Student: Which surface does this nanobody cover on its target, the photolyase/cryptochrome alpha/beta domain of Synechocystis cryptochrome DASH?

The target sequence is PTVLVWFRNDLRLHDHEPLHRALKSGLAITAVYCYDPRQFAQTHQGFAKTGPWRSNFLQQSVQNLAESLQKVGNKLLVTTGLPEQVIPQIAKQINAKTIYYHREVTQEELDVERNLVKQLTILGIEAKGYWGSTL

The starting binder is EVQLLESGGGEVQPGGSLRLSCAASGFTDGPYIDSWYRQAPGKQREWVSVIDSSGTISYAESVKGRFTISRDNAKNTLYLQMSSLRAEDTAVYYCVRMIQNSVSEVGPPPPYWGQGTLVTVKP

The predicted pose of the binder on its target:
């Protein structure tokens, strides 16, 4: 049995409540980040009309997270799509029991979470969202 | 030599309708997630609508109920049906294609962008 940690906007390992909770499960952890096209316009990074997508801060943060995970013997799977569709699909494919993630506060992110939880419920997979803020 | 070619832009009165098309050619992999973005003069580029490889659709709140995205996989063409157009919809509209569900430890391949097509809603 496996658990999944879905990294969203908090792309670091320290003070990461969902990761901490997943580690306490004692189960194998799959870490996933999903590039969501709906969020590309929310960075201050422009897209080139042609050529590669240029979001240096986001890409570097994802790379840093992947490197940090690799140093502790894990890896970050990176995918593209709508998280409320892709994350449950990955969870089903790996027979994950539980998905751990940070809860977000914007209405758009809450809508994504609601739709994701609906899909996980259909699949019989537990969703555990945590407030990641440290004030 | 992949290519995305938009068409269908133009001038329209407020309340009017336009249908944008985006013909894709040269793509040999997949599955794809396809989007429309737009950029108004002097503004940041914003996402408008997306259709993923399974047909799941999402819209930006500002266009919900007025715009309809669709895709004809046999013709390799993405569409955006725009209705009830408003002045704030004036922008260059871009067709964007990404490879969906590419699992990689180095990050996703870059998105592919069309050249854009101008939509002007007259005052």
């Amino acid at each position: 049995p496996t658990v999944l940690v879905w990294f969203r906007n908090d792309l670091r390992l320290h003070d990461h409540e969902p990761l901490h909770r997943a580690l306490k499960s004692g189960l194998a952890i799959t870490a996933v980040y999903c590039y969501d096209p709906r969020q590309f316009a929310q960075t201050h990074q422009g897209f080139a009309k042609t050529g590669p997508w240029r979001s240096n801060f986001l890409q570097q943060s994802v790379q840093n997270l992947a490197e940090s995970l690799q140093k502790v013997g894990n890896k970050l799977l990176v995918t593209t799509g709508l998280p409320e569709q892709v994350i449950p699909q990955i969870a089903k494919q790996i027979n994950a029991k539980t998905i751990y993630y940070h809860r977000e506060v914007t209405q758009e992110e809450l809508d994504v979470e609601r739709n994701l939880v609906k899909q996980l419920t259909i699949l019989g997979i537990e969703a555990k969202g945590y407030w990641g803020s440290t004030l | 030599e992949v290519q995305l070619l938009e068409s269908g832009g133009g001038e329209v009165q407020p309340g009017g309708s336009l249908r944008l098309s985006c013909a894709a050619s040269g793509f040999t992999d997949g599955p794809y997630i396809d989007s429309w973005y737009r950029q108004a003069p002097g503004k940041q580029r914003e996402w408008v609508s997306v259709i993923d490889s399974s047909g799941t659709i999402s819209y930006a709140e500002s266009v919900k109920g007025r715009f309809t995205i669709s895709r004809d996989n046999a013709k390799n063409t993405l569409y955006l049906q725009m209705s009830s157009l408003r002045a704030e919809d004036t922008a260059v509209y871009y067709c964007v294609r990404m490879i969906q569900n590419s699992v990689s430890e180095v990050g996703p391949p870059p998105p592919y962008w069309g050249q854009g097509t101008l939509v002007t809603v007259k005052p």

Tutor: It covers the target strand from Leu77 to Thr80 and nearby loops, including Pro37, Arg38, Phe40 and Leu82. Numbering runs sequentially along each chain, with no antibody scheme. All structures and binding effects here are computed, and would need experiments to confirm them.

Student: The first trial is Ser58→Arg in the binder's CDR2, where serine hydrogen-bonds to target Arg38. What would you expect this swap to do to binding?

Tutor: Probably strengthen it. Arg58 forms a salt bridge with target Glu84, which seems to outweigh having the like charge of target Arg38 nearby. This becomes the baseline, the best design so far, on which further swaps are made.

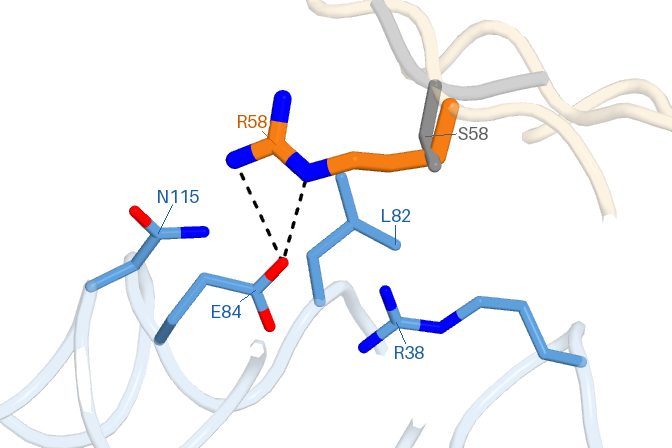
Ser58→Arg beside target Arg38 and Glu84, with the old side chain gray, the new one orange and target residues blue. These views use one predicted model apiece and draw its polar contacts as dashes; only those that persist from model to model count as bonds in the text.

Student: Does Arg58→Tyr, replacing the partner of target Glu84, bring stronger binding than the baseline's?

Tutor: No, predicted binding weakens. Tyrosine rests against target Leu82 and Glu84, but neutral packing apparently cannot replace the charge pair. Arginine stays.

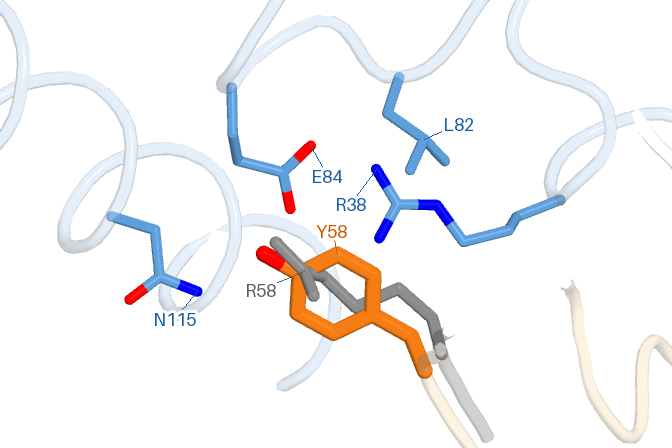
Arg58→Tyr with target Arg38, Leu82 and Glu84.

Student: In CDR3, binder Ser102 only grazes target Val78 and Thr79. True or false: Ser102→Ile would favor binding.

Tutor: False; modelled binding is about the same, so the swap is dropped. The binder shifts and Ile102 makes a backbone hydrogen bond with target Thr79, but its larger side chain seems to add little.

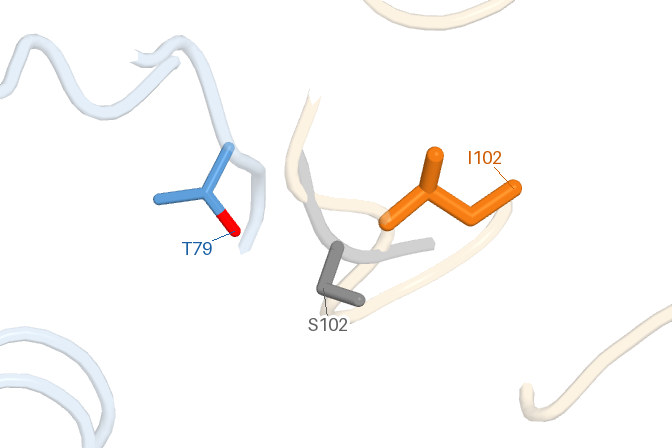
Ser102→Ile with target Thr79.

Student: Binder Pro108 lies against target Tyr35 and Thr80, while binder Pro111 meets target Phe40 and Trp53. Can a variant with Pro108→Leu and Pro111→Trp out-bind the baseline?

Tutor: No, it is predicted to tie. Leu108 contacts target Gln59 instead, and Trp111 keeps the proline's partners while adding a hydrogen bond to target Gln45. Gains and losses may cancel, and both prolines remain.

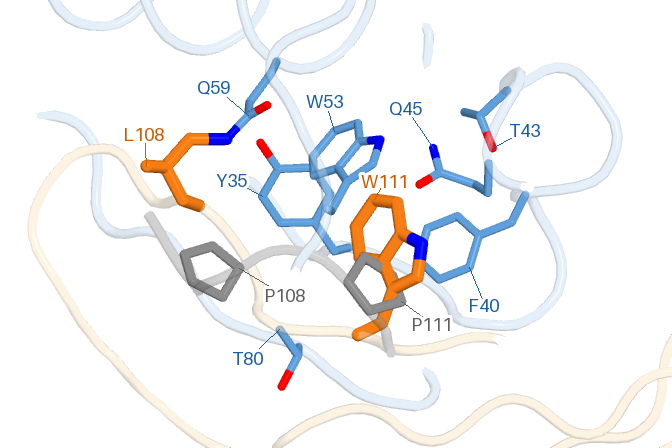
Pro108→Leu and Pro111→Trp with target Tyr35, Phe40, Gln45, Trp53 and Gln59.

Student: What would you expect from Arg58→Ser with Ser102→Leu, changing the residues that pair with target Glu84 and skim the target strand?

Tutor: Probably weaker binding, though the prediction is uncertain, and neither swap is kept. Leu102 reaches target Leu77 and Ile90, while Ser58 hardly meets target Arg38. Losing the salt bridge may cost more than the hydrophobic contact returns.

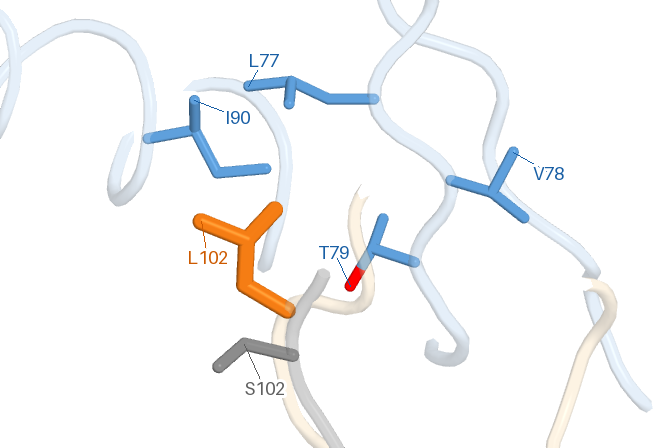
Ser102→Leu with target Leu77 and Ile90.

Student: Binder Val103, in CDR3, sits against target Leu77. Does Val103→Phe strengthen binding?

Tutor: No, computed binding roughly matches the baseline, which stands. The ring touches target Ile90 as well as Leu77, but lost packing elsewhere, including binder Val50 on target Pro37, may offset that.

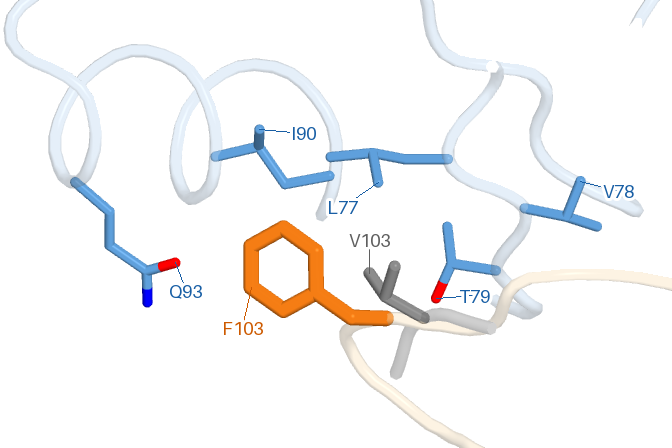
Val103→Phe with target Leu77 and Ile90.

Student: Binder Pro110 leans on target Trp53. True or false: Pro110→Trp would favor binding.

Tutor: False; predicted binding is essentially unaffected, so proline stays. Tryptophan lies against target Pro52 and Arg54 instead, apparently trading one contact patch for a comparable one.

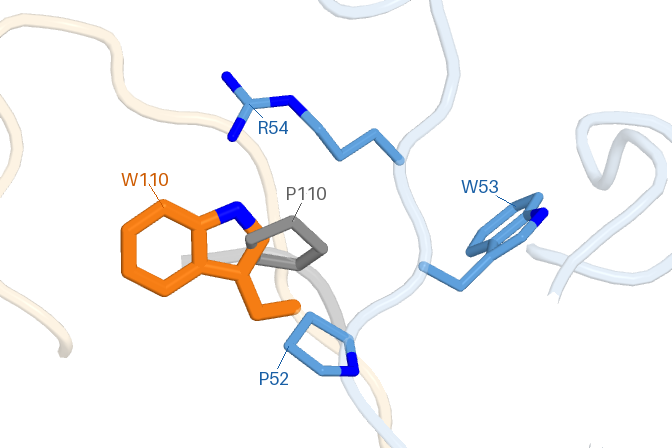
Pro110→Trp with target Pro52, Trp53 and Arg54.

Student: Binder Asn101 makes backbone hydrogen bonds with target Thr79 and Thr80, and binder Pro111 touches target Phe40 and bonds to the backbone of target Trp53. Can Asn101→Ser with Pro111→Phe out-bind the baseline?

Tutor: No, it falls short in the predictions and is set aside. Ser101 still bonds to both threonines, and Phe111 meets target Phe40 and Phe47, but the backbone-to-backbone bonds with target Thr80 and Trp53 disappear. That may explain the decline, though neither swap can be blamed alone.

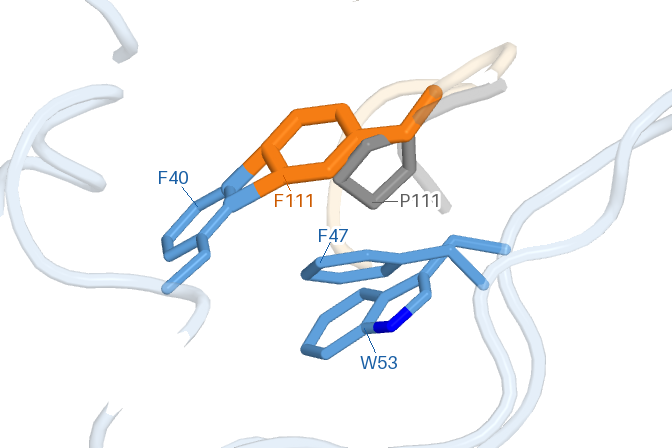
Pro111→Phe with target Phe40, Phe47 and Trp53.

Student: In CDR2, binder Thr56 touches target Leu82 and hydrogen-bonds to target Gln85. What would you expect from Thr56→Val together with Val103→Leu, at the contact with target Leu77?

Tutor: Probably stronger binding, and both swaps enter the baseline. Val56 keeps only target Leu82, while Leu103 spreads across target Val32, Leu77, Val78, Thr79 and Ile90. Leucine plausibly fits this largely hydrophobic patch better than valine or the rigid phenylalanine ring, but the paired swaps share the credit.

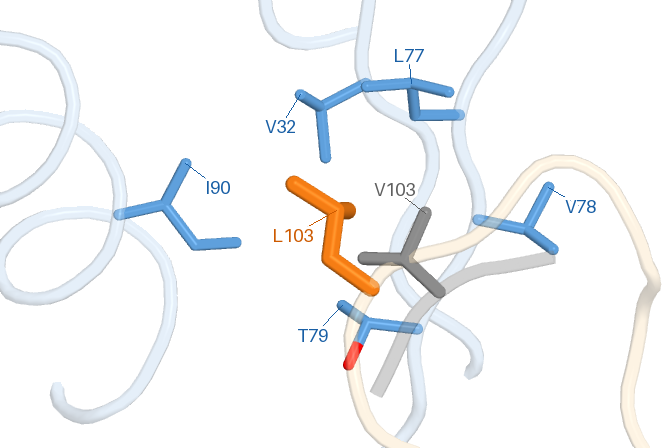
Val103→Leu with target Val32, Leu77, Val78, Thr79 and Ile90.

Student: Binder Ile99 has a backbone hydrogen bond with target Thr80, and binder Ser102 still skims the strand. Does Ile99→Pro with Ser102→Leu bring stronger binding?

Tutor: No, modelled binding weakens slightly, so the baseline holds. Pro99 retains the bond, and Leu102 gains a backbone bond with target Thr79. These local contacts don't explain the dip, although binder Tyr37 loses hydrogen bonds to target Arg38 and Gln39.

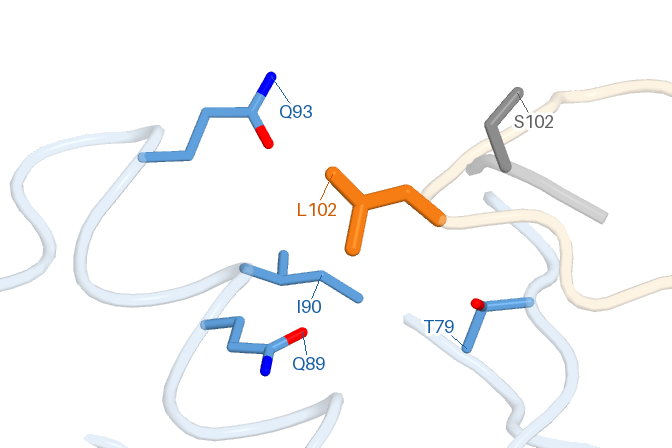
Ser102→Leu with target Thr79 and Ile90.

Student: Binder Arg58 now touches target Leu82 besides pairing with Glu84, and binder Pro110 only brushes target Ser55 and Gln59. True or false: Arg58→Tyr with Pro110→Ser would favor binding.

Tutor: False; the pair is predicted to disfavor it and is discarded. The binder shifts, Tyr58 hydrogen-bonds to target Glu84 and Asn115, and Ser110 finds no lasting partner. Since tyrosine also loses on its own, the missing salt bridge is a likely cause.

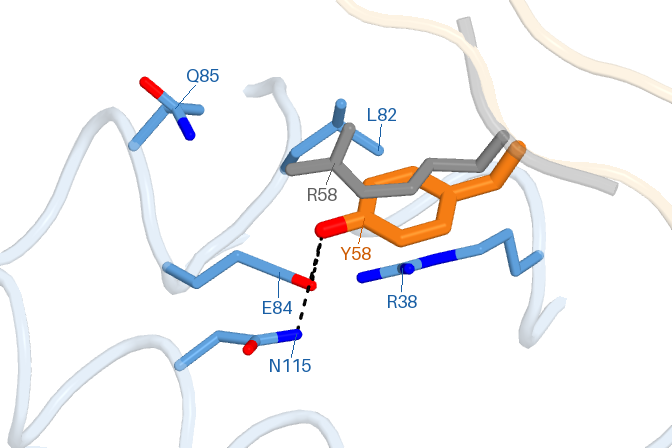
Arg58→Tyr with target Arg38, Leu82, Glu84 and Asn115.

Student: Binder Gln100 scarcely reaches target Thr80, and binder Pro108 rests on target Tyr35 and Thr80. Can Gln100→Ser with Pro108→Met out-bind the baseline?

Tutor: No, the computed result is a tie, and neither carries forward. Ser100 remains marginal, while Met108 contacts target Tyr35 and Phe40 and makes a backbone hydrogen bond with target Gln59. This looks like another even exchange.

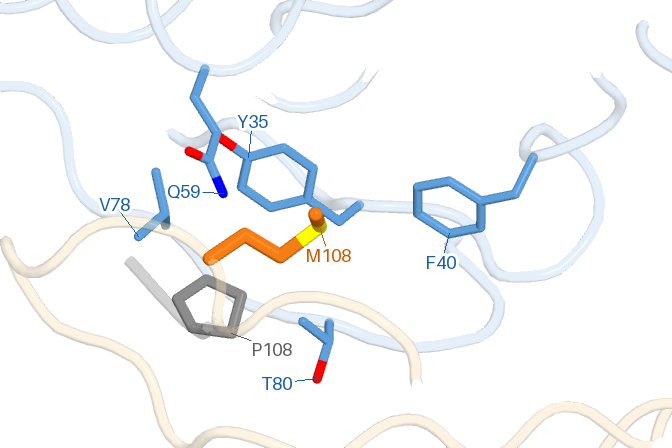
Pro108→Met with target Tyr35, Phe40, Gln59 and Thr80.

Student: Binder Arg58 and Glu105 form salt bridges with target Glu84 and Lys75, respectively. What would you expect Arg58→Ser with Glu105→Asp to do?

Tutor: Probably weaken binding, so the baseline is unchanged. Asp105 preserves its bridge, but Ser58 hydrogen-bonds to target Arg38 instead, and the binder settles differently. Losing the pairing with target Glu84 is again the likely cost, though the shorter aspartate could contribute.

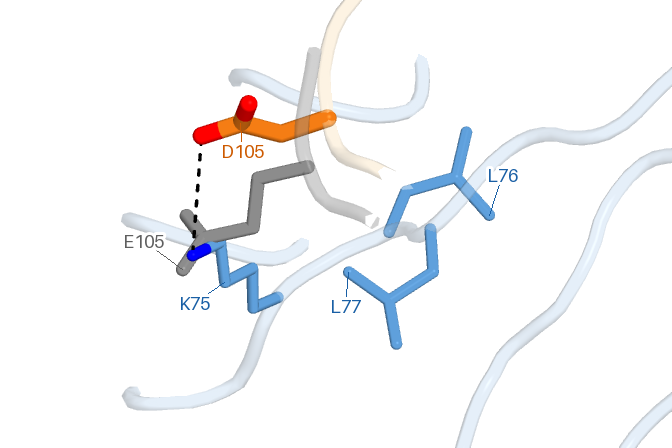
Glu105→Asp with target Lys75.

Student: Binder Leu103 covers the patch around target Leu77, while binder Pro109 grazes target Gln59. Does Leu103→Met with Pro109→Leu strengthen binding?

Tutor: No, predicted binding weakens, and both are dropped. Met103 contacts just Leu77 and Ile90 on the target, and Leu109 only brushes target Trp53. Reduced packing or a loop loosened by losing proline could be responsible.

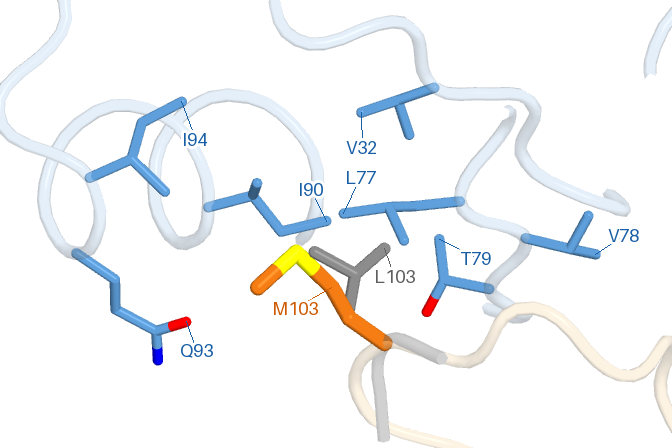
Leu103→Met with target Val32, Leu77 and Ile90.

Student: Binder Asn101 has backbone bonds with target Thr79 and Thr80, and binder Ser102 lightly touches target Val78 and Thr79. True or false: Asn101→Val with Ser102→Ile would favor binding.

Tutor: True, slightly, in the predictions, making this the new baseline. Val101 nestles against target Val78 and Thr79 and pairs backbone to backbone with target Thr80, while Ile102 makes little contact. Both are beta-branched and may favor an extended chain beside the target strand. The earlier tie for Ser102→Ile points toward valine, but that comparison uses a different baseline.

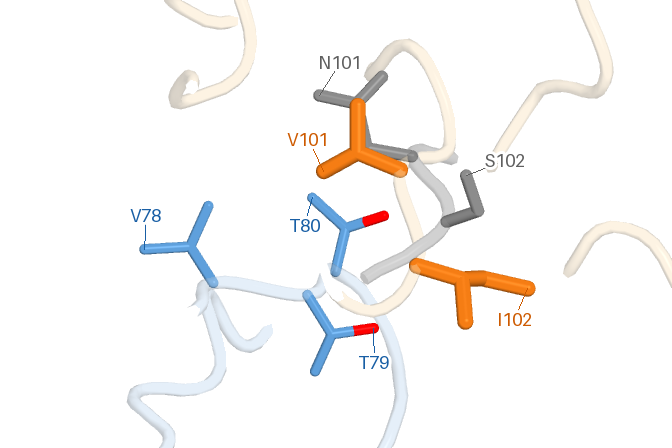
Asn101→Val and Ser102→Ile with target Val78, Thr79 and Thr80.

Student: Which design is best overall?

Tutor: The one carrying Thr56→Val, Ser58→Arg, Asn101→Val, Ser102→Ile and Val103→Leu. It is predicted to bind far better than the start, with a confidently modelled interface.

Its sequence is EVQLLESGGGEVQPGGSLRLSCAASGFTDGPYIDSWYRQAPGKQREWVSVIDSSGVIRYAESVKGRFTISRDNAKNTLYLQMSSLRAEDTAVYYCVRMIQVILSEVGPPPPYWGQGTLVTVKP

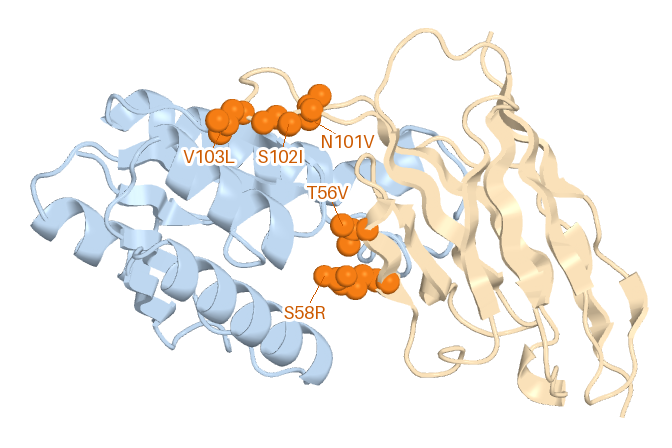
The final complex, with the target pale blue, the binder pale orange and side chains that differ from the start as orange spheres.

Student: What does this target want from a binder?

Tutor: The predictions favor arginine at binder position 58, facing target Glu84, and leucine at 103, against target Leu77 and Ile90. They also favor a CDR3 whose backbone pairs with target Val78 and Thr80, with valine at binder position 101. Binder Val56, Val101, Ile102 and Leu103 all arrive through paired swaps, so their separate worth is uncertain.

The binder's supporting contacts include framework Tyr37 and CDR3 Met98 around target Pro37 and Phe40, framework Trp47 on target Arg38, and acidic Glu105 beside target Lys75.

The predictions argue against tyrosine or serine at binder position 58 and, more tentatively, against methionine at 103 or disturbing CDR3's backbone bonds. Bulkier replacements for binder prolines 108 to 111 bring no predicted gain in the combinations tried, even when they reach new parts of the target.